# A nanobody against a DUF1801 domain

The surface in question is a patch of beta strands bordered by loops and a short helical stretch, with aromatic, aliphatic and charged side chains. It belongs to a DUF1801 domain-containing protein from an Anaerolineales bacterium, and the binder is a nanobody. Every structure and binding outcome here is computed; nothing has been measured.

Target sequence: MPDDQWLSTLQNLHDQDKTSREVSEAVEKAPNPADHAALLLRQCRTHELLRQVQKIMLNGGGVLKIYDKTNEYDEAIVLMWKGPISAAQKPKSLKDVEHFISVGANGKGVWVNDALLSEPTAEALKTAILTVCKQLPTKANRK

Starting nanobody: DVQLVESGGGLVQPGGSLRLSCAASESIFGIYFMAWYRQGPGEQRELVAVIDDVGNTDYADSVKGRFTISRDNAKNMVYLLMSNLRPEDTAVYYCNRPSKNPWGQGTQVTVSS

In silico complex, binder last:
């Protein structure tokens, strides 16, 4: 056996053992539901994308809130506002919330309002957010 | 579309109480805000009460202190407990989400001596 093959074999054994132990440690440190939900929402870039919706579509209107735990979700981020998208206002209280986009994570995955994402990715989240936004009432749709 | 079915309305004397129920025909899984609205004869539909998914509530000034909204997500139910009813509470009551169409059939509440 050539020396370079001998050294490569030793390195492979080291790397296989290291990988096996790292997998075992990760399994022992599996996130609780709150940590898992936070990971899923971060993986989707949820806060960034909803802030872009607020900045661009709502012209900085509305309010973005993060909830650590709700009845349905282990974490949720909710953009909410009063009025039409072209003149969106910050709600003064809950009764002023006329529209919302909620992104929540639970044991089933990531939800946008009442729709489960096909996969917990930023691209799937963008598509779902756009679907919700296209269904929002406008002044033309209020007649 | 998830259908929402209102029930529990009826005729009641002033000062009386009623509990309205709102049942989803299928899963209302992921519905963050639920609300009750009402529409009196010749009037526009108005918000009565709203509840979010953490249990926070808010009410129209005209019903504050008399009405209580609640939800049971496990049963896909939303409730409106109405106490100390007044003739001006006479309306068709609707359960819905903010910004959602269409509306259900509603449930008639009539407060009359």

Numbering runs sequentially along each chain, without an antibody scheme. Substitutions are always in the binder, and each candidate is built on and compared with the working design, the best so far. The starting nanobody has no reliably modeled position on the target.

## The binder's CDR2 and CDR3 loops

In our computational screen, D53S in CDR2 with S99G in CDR3 is predicted to weaken binding. The pair removes a negative charge and frees the backbone, but neither parent nor candidate docks convincingly, so no contact explains the result.

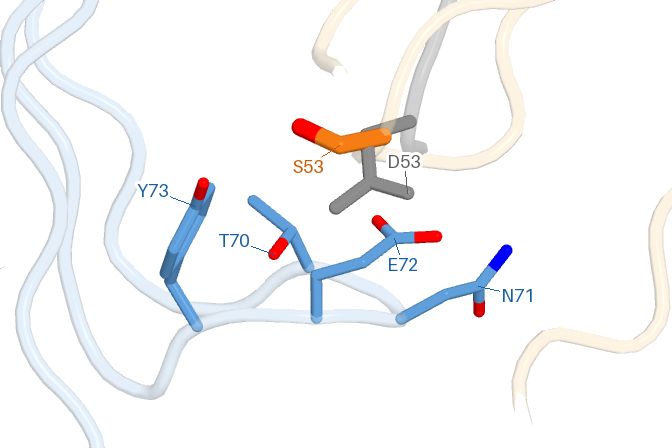
D53S near target Thr70 to Tyr73, with the old side chain gray, the new one orange and target residues blue. Dashes in these pictures mark polar contacts in a single prediction; the text follows the consensus of the predictions, so the two can differ.

The takeaway for V50S in CDR2 with S99T is that predicted binding deteriorates. Position 50 turns polar and position 99 gains a methyl group, while the placement stays uncertain.

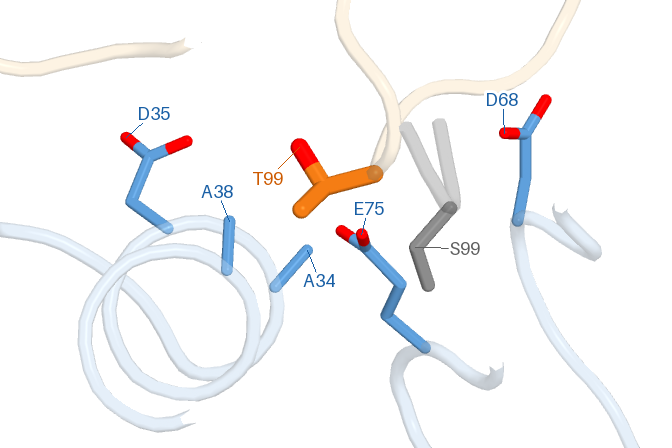
S99T, with the old binder laid onto the new pose, near target Ala34, Asp35, Ala38, Asp68 and Glu75.

My read on D58G in CDR2 with P98K in CDR3 is a predicted loss in affinity. Both changes should make the backbone more flexible and the binder more positive, but there is no dependable interface to interpret.

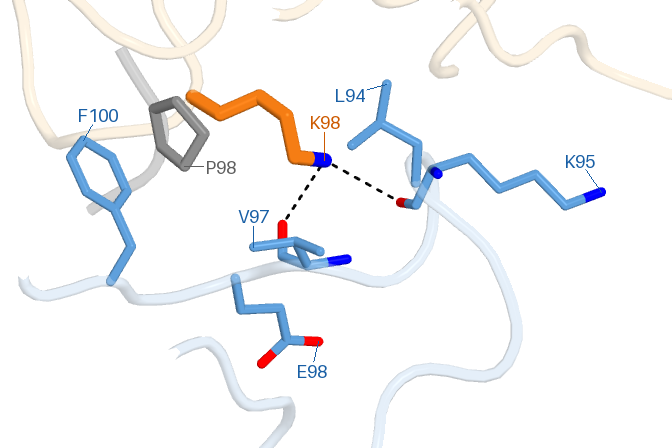
P98K near target Leu94, Lys95, Val97, Glu98 and Phe100.

The modeled complex suggests that D53E with R97L in CDR3 loosens binding. Lengthening the acid and replacing a positive side chain with a hydrophobic one leaves the docking unresolved.

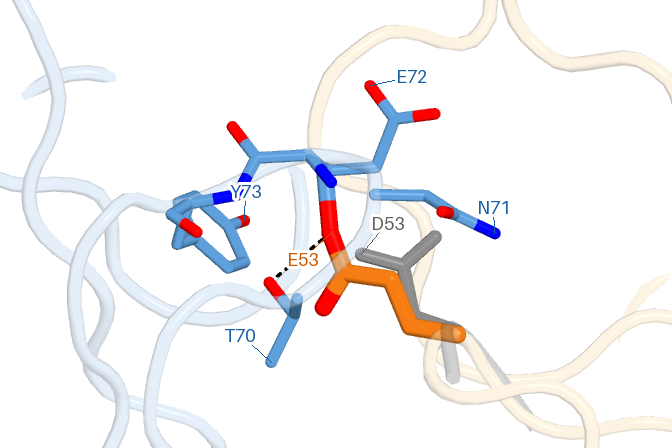
D53E near target Thr70, Asn71, Glu72 and Tyr73.

In the screen, Y59W in CDR2 with S99T is predicted to weaken binding. Both side chains grow, again without a trustworthy pose. The starting nanobody remains the working design.

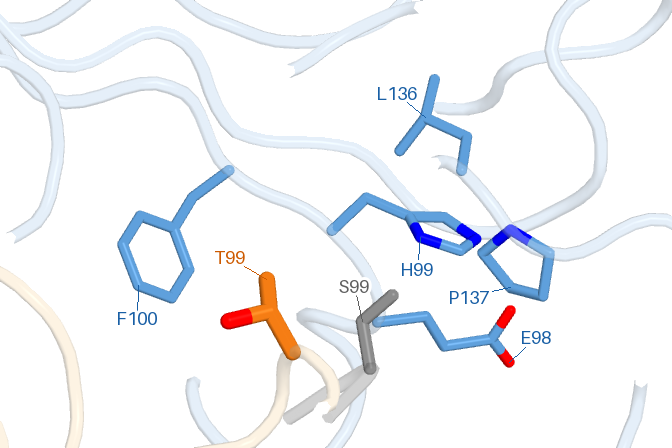
S99T near target Glu98, His99, Phe100, Leu136 and Pro137.

## CDR1, the target's strands and the Thr70 loop

For Y32F in CDR1 with N101D in CDR3, the takeaway is that predicted binding improves greatly. A well-defined complex appears, with binder Phe32 against target Tyr67, Thr70, Val78, Phe100 and Ser102. Binder Asp101 makes no persistent contact. A ring without a hydroxyl plausibly suits this largely nonpolar patch, though the two substitutions are not tested separately. Both enter the working design.

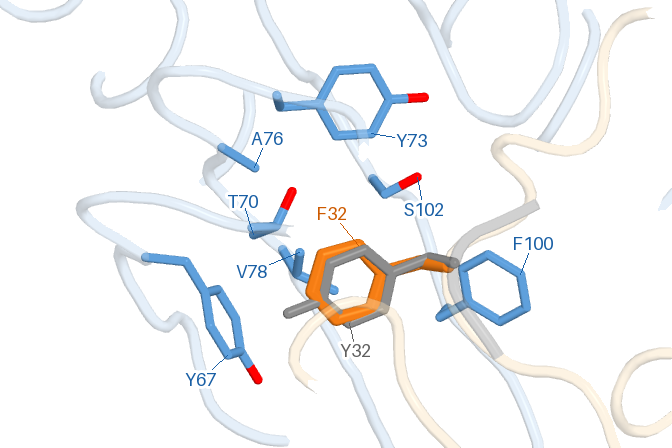
Y32F among target Tyr67, Thr70, Tyr73, Ala76, Val78, Phe100 and Ser102.

I read G30S in CDR1 with D53V as a predicted loss in affinity. Binder residue 30 keeps its backbone hydrogen bond to target Tyr73. Binder Asp53 had hydrogen-bonded to target Thr70 and the backbones of Asn71 and Glu72, whereas valine only rests against Thr70 and Glu72. Those lost bonds may outweigh the relief of removing an acid from beside Glu72. Elsewhere, binder Phe32 gains target Tyr73 and Ala76, while binder Ile31 loses target Asp114.

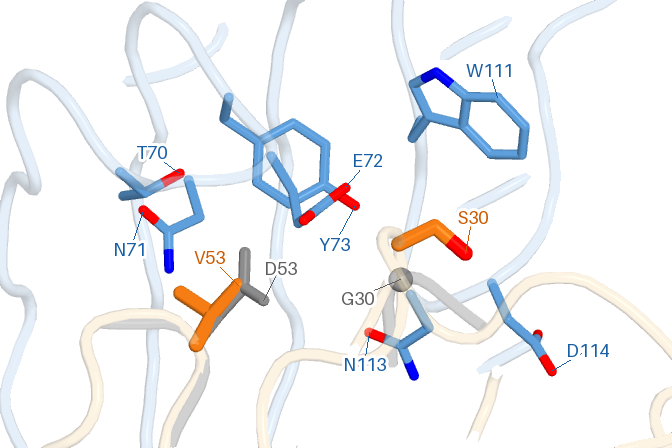
D53V and G30S with target Thr70 to Tyr73, Trp111, Asn113 and Asp114.

The model suggests that G30A with D53G leaves binding about the same. Binder Gly53 gives up the aspartate's side-chain contacts but, unlike valine, keeps backbone hydrogen bonding to target Asn71. Binder Ala30 holds the bond to target Tyr73 and reaches Trp111, and binder Ile31 picks up target Phe100. Either the aspartate side chain is dispensable or the new packing compensates. The working design stays as it is.

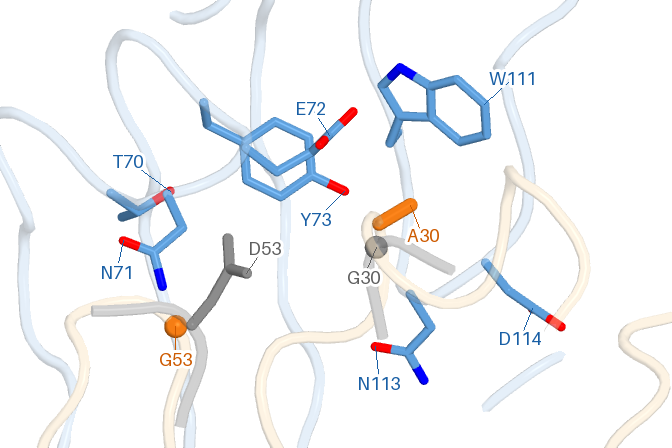
D53G and G30A with target Thr70 to Tyr73, Trp111, Asn113 and Asp114.

In the screen, G30H with S99G is predicted to strengthen binding. Binder His30 preserves the backbone bond to target Tyr73 and lays its ring against Trp111, which glycine could not reach. Binder Ser99 had hydrogen-bonded to the backbone of target Glu98; Gly99 does so backbone to backbone. Binder Phe32 also gains target Tyr73. Added packing and a close backbone fit could both contribute, and both substitutions are carried forward.

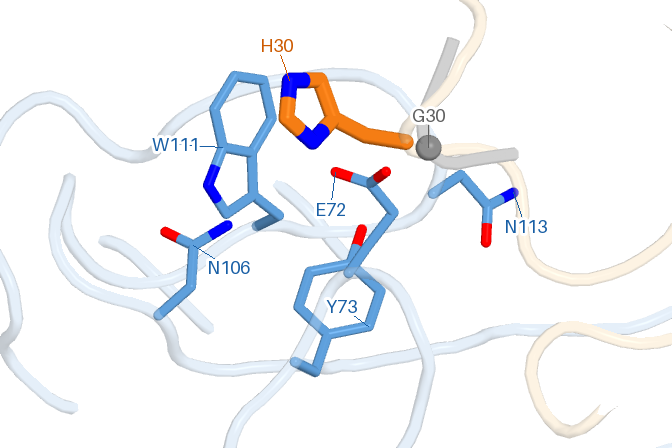
G30H near target Glu72, Tyr73, Asn106, Trp111 and Asn113.

## The target's Leu94 helix and the edges of the site

With F29L in CDR1 and D58N, the takeaway is that predicted binding deteriorates. Binder Leu29 lies against target Glu72, which phenylalanine only grazed. Binder Asp58 had hydrogen-bonded to target Ser93 and the backbones of Leu94 and Lys95; asparagine loses the Leu94 bond. A carboxylate may be better suited to this helical backbone and the nearby lysine. Binder Phe32 also slips off target Tyr73.

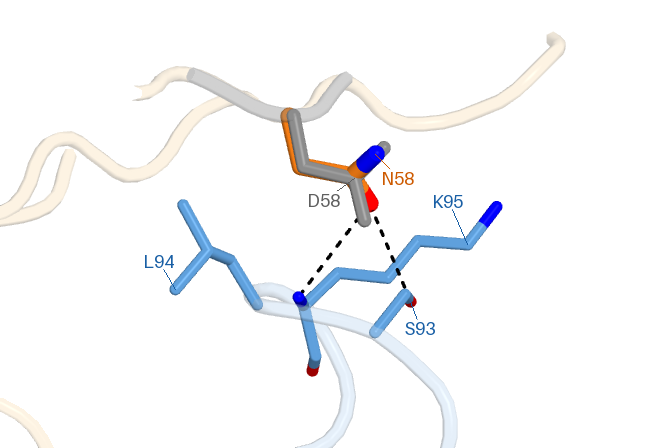
D58N beside target Ser93, Leu94 and Lys95.

My read on F29Q with F32L is a large predicted loss in affinity. Binder Gln29 makes contact with target Glu72, but Leu32 keeps only target Tyr67, Val78 and Ser102, losing Thr70 and Tyr73. Binder Phe33, Asp52 and Asp53 lose packing on target Val78, Leu94 and Glu72, respectively. Leucine may fill this patch too poorly to seat its neighbors.

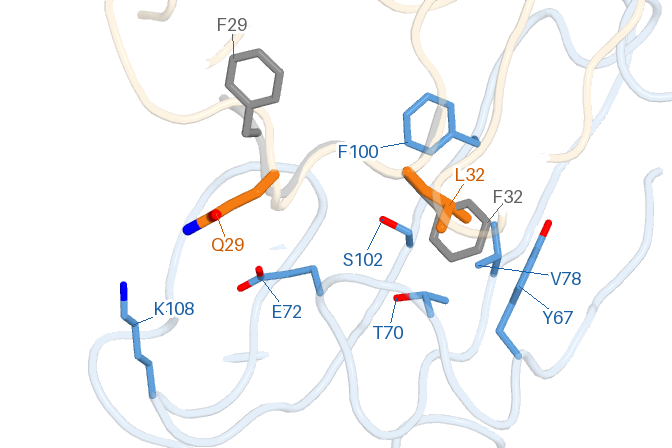
F32L and F29Q with target Tyr67, Thr70, Glu72, Val78, Phe100, Ser102 and Lys108.

The modeling suggests that H30F with D52Y in CDR2 loosens binding sharply. Binder His30 had engaged target Tyr73 and Trp111, and binder Asp52 sat against target Leu94. Now the binder has no reliable placement. Either ring might fit badly, and the model cannot say which.

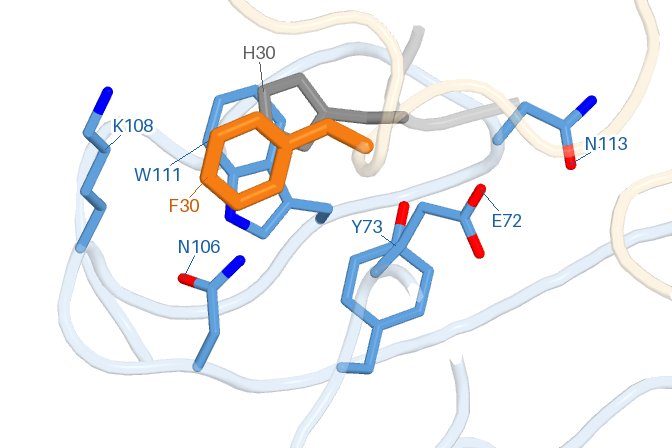
H30F near target Glu72, Tyr73, Asn106, Lys108, Trp111 and Asn113.

In the screen, D53N with G99Y is predicted to weaken binding greatly. Binder Asn53 keeps its backbone bonds with target Asn71 and packs against Thr70 and Tyr73, but loses the hydrogen bonds to Thr70 and Glu72. Binder Tyr99 trades glycine's backbone bond with target Glu98 for packing. Since the Gly53 candidate tolerated similar losses, I suspect the bulk at 99, without being able to isolate it.

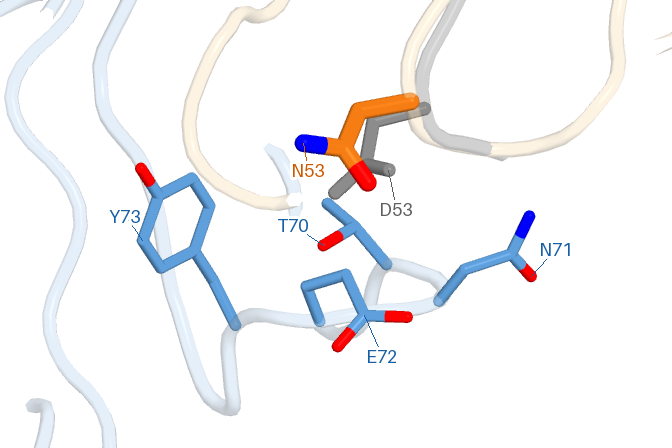
D53N beside target Thr70, Asn71, Glu72 and Tyr73.

The takeaway for V50F with P98L is that predicted binding deteriorates badly. Binder Phe50 stays on target Leu94 but exchanges Lys95 for Val97. Binder Leu98 adds target Val97 and Phe100 to proline's contact with Glu98, and binder Ile31 reaches target Asn113. However, binder Phe33 and Asp52 both lose target Leu94, and binder Phe32 loses target Tyr73. The larger side chains seem to gain local contacts by displacing their neighbors.

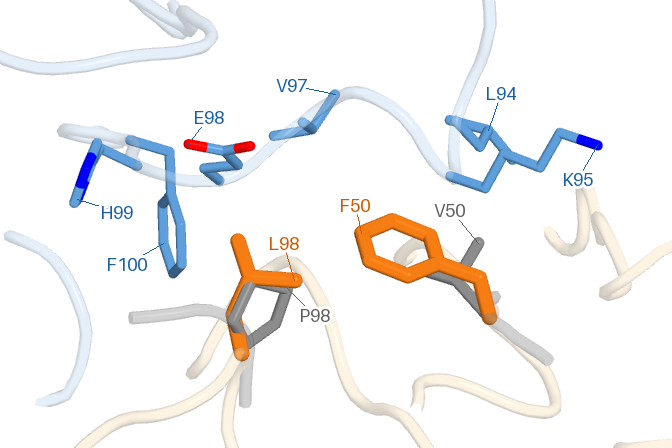
P98L and V50F with target Leu94, Lys95 and Val97 to Phe100.

I read H30L with D58W as a large predicted loss in affinity. The complex is no longer well defined. Tryptophan cannot reproduce binder Asp58's hydrogen bonding to target Ser93, Leu94 and Lys95, and leucine replaces the ring that lay on target Trp111. Either change could be responsible.

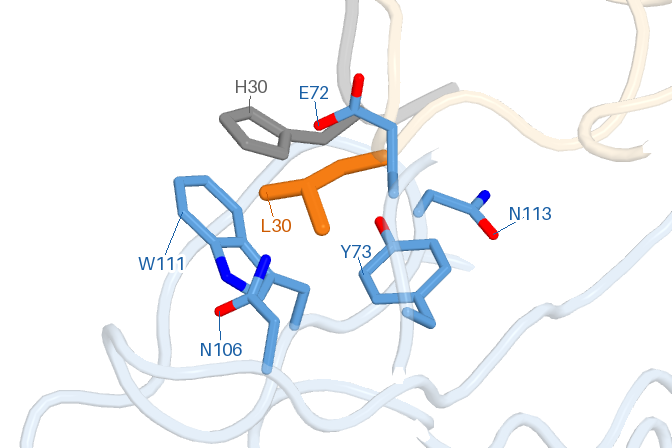
H30L, with the variant laid onto the earlier design's pose, near target Glu72, Tyr73, Asn106, Trp111 and Asn113.

The modeled complex suggests that F29K with K100Y in CDR3 tightens binding. Binder Lys29 lies against target Glu72, where phenylalanine made only glancing contact. Leucine and glutamine did that too, so lysine's opposite charge may be the difference, although no salt bridge appears. Binder Lys100 had just brushed target Gln135, and its tyrosine replacement makes no lasting contact, so its role is unexplained. Binder Phe32 shifts from target Tyr73 to Phe100. Both substitutions join the working design.

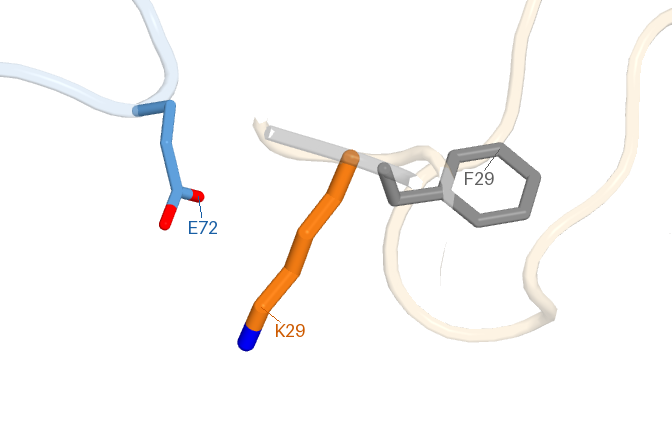
F29K beside target Glu72.

In the screen, F32Y with G99L is predicted to weaken binding greatly. Binder Tyr32 touches the same target residues as phenylalanine, while binder Leu99 replaces the backbone bond to target Glu98 with packing, as tyrosine did there. The lost bond is the visible change, but burying a hydroxyl at 32 could also carry a cost.

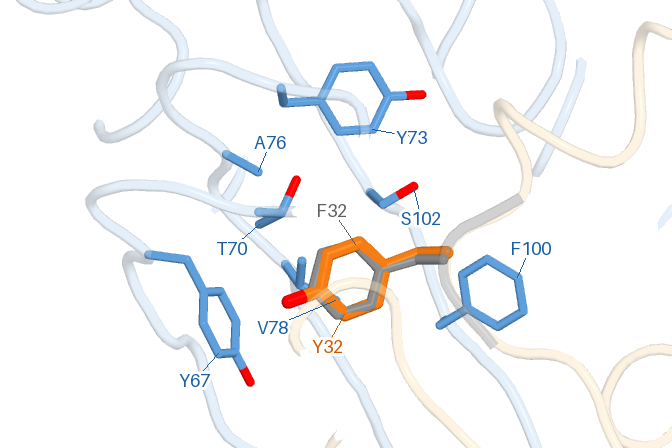
F32Y among target Tyr67, Thr70, Tyr73, Ala76, Val78, Phe100 and Ser102.

## The whole interface

The best design carries F29K, G30H, Y32F, S99G, K100Y and N101D. It has a confidently modeled interface and is predicted to bind far better than the starting nanobody.

Final nanobody: DVQLVESGGGLVQPGGSLRLSCAASESIKHIFFMAWYRQGPGEQRELVAVIDDVGNTDYADSVKGRFTISRDNAKNMVYLLMSNLRPEDTAVYYCNRPGYDPWGQGTQVTVSS

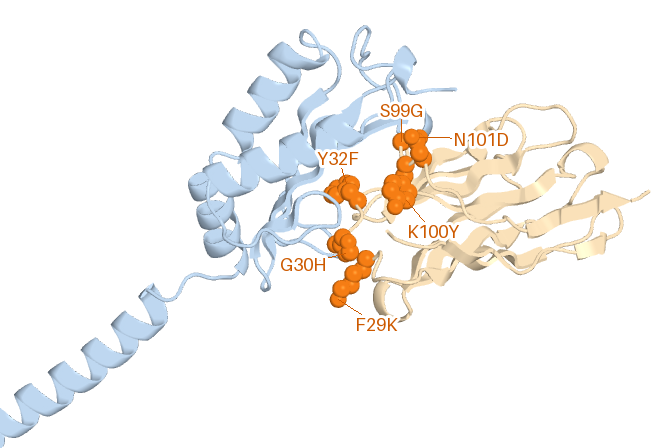
The final complex, with the target pale blue, the binder pale orange and side chains that differ from the start as orange spheres.

With substitutions always paired, preferences at single positions remain inferences. The predictions favor an aromatic center: binder Phe32 on target Tyr67, Thr70, Val78, Phe100 and Ser102, alongside binder Phe33 on target Val78, Met80, Leu94, Val97 and Phe100.

Around that center, they favor binder Lys29 by target Glu72 and binder His30 against target Trp111. Binder position 53 should keep its backbone bonded to target Asn71, with aspartate or perhaps glycine. The target's Ser93 to Lys95 segment suits binder Asp58, with compact Val50 and Asp52 nearby. In CDR3, binder Pro98 and Gly99 fit closely against target Glu98. Salt bridges from binder Asp61 to target Lys95 and binder Arg97 to target Asp114 complete the rim, though their contributions are untested in this pose.

The predictions argue against leucine or tyrosine at binder position 32, larger hydrophobic replacements at 50, 52, 58, 98 and 99, and phenylalanine or leucine at 30. Above all, they discourage adding bulk at the expense of existing hydrogen bonds or a neighbor's packing.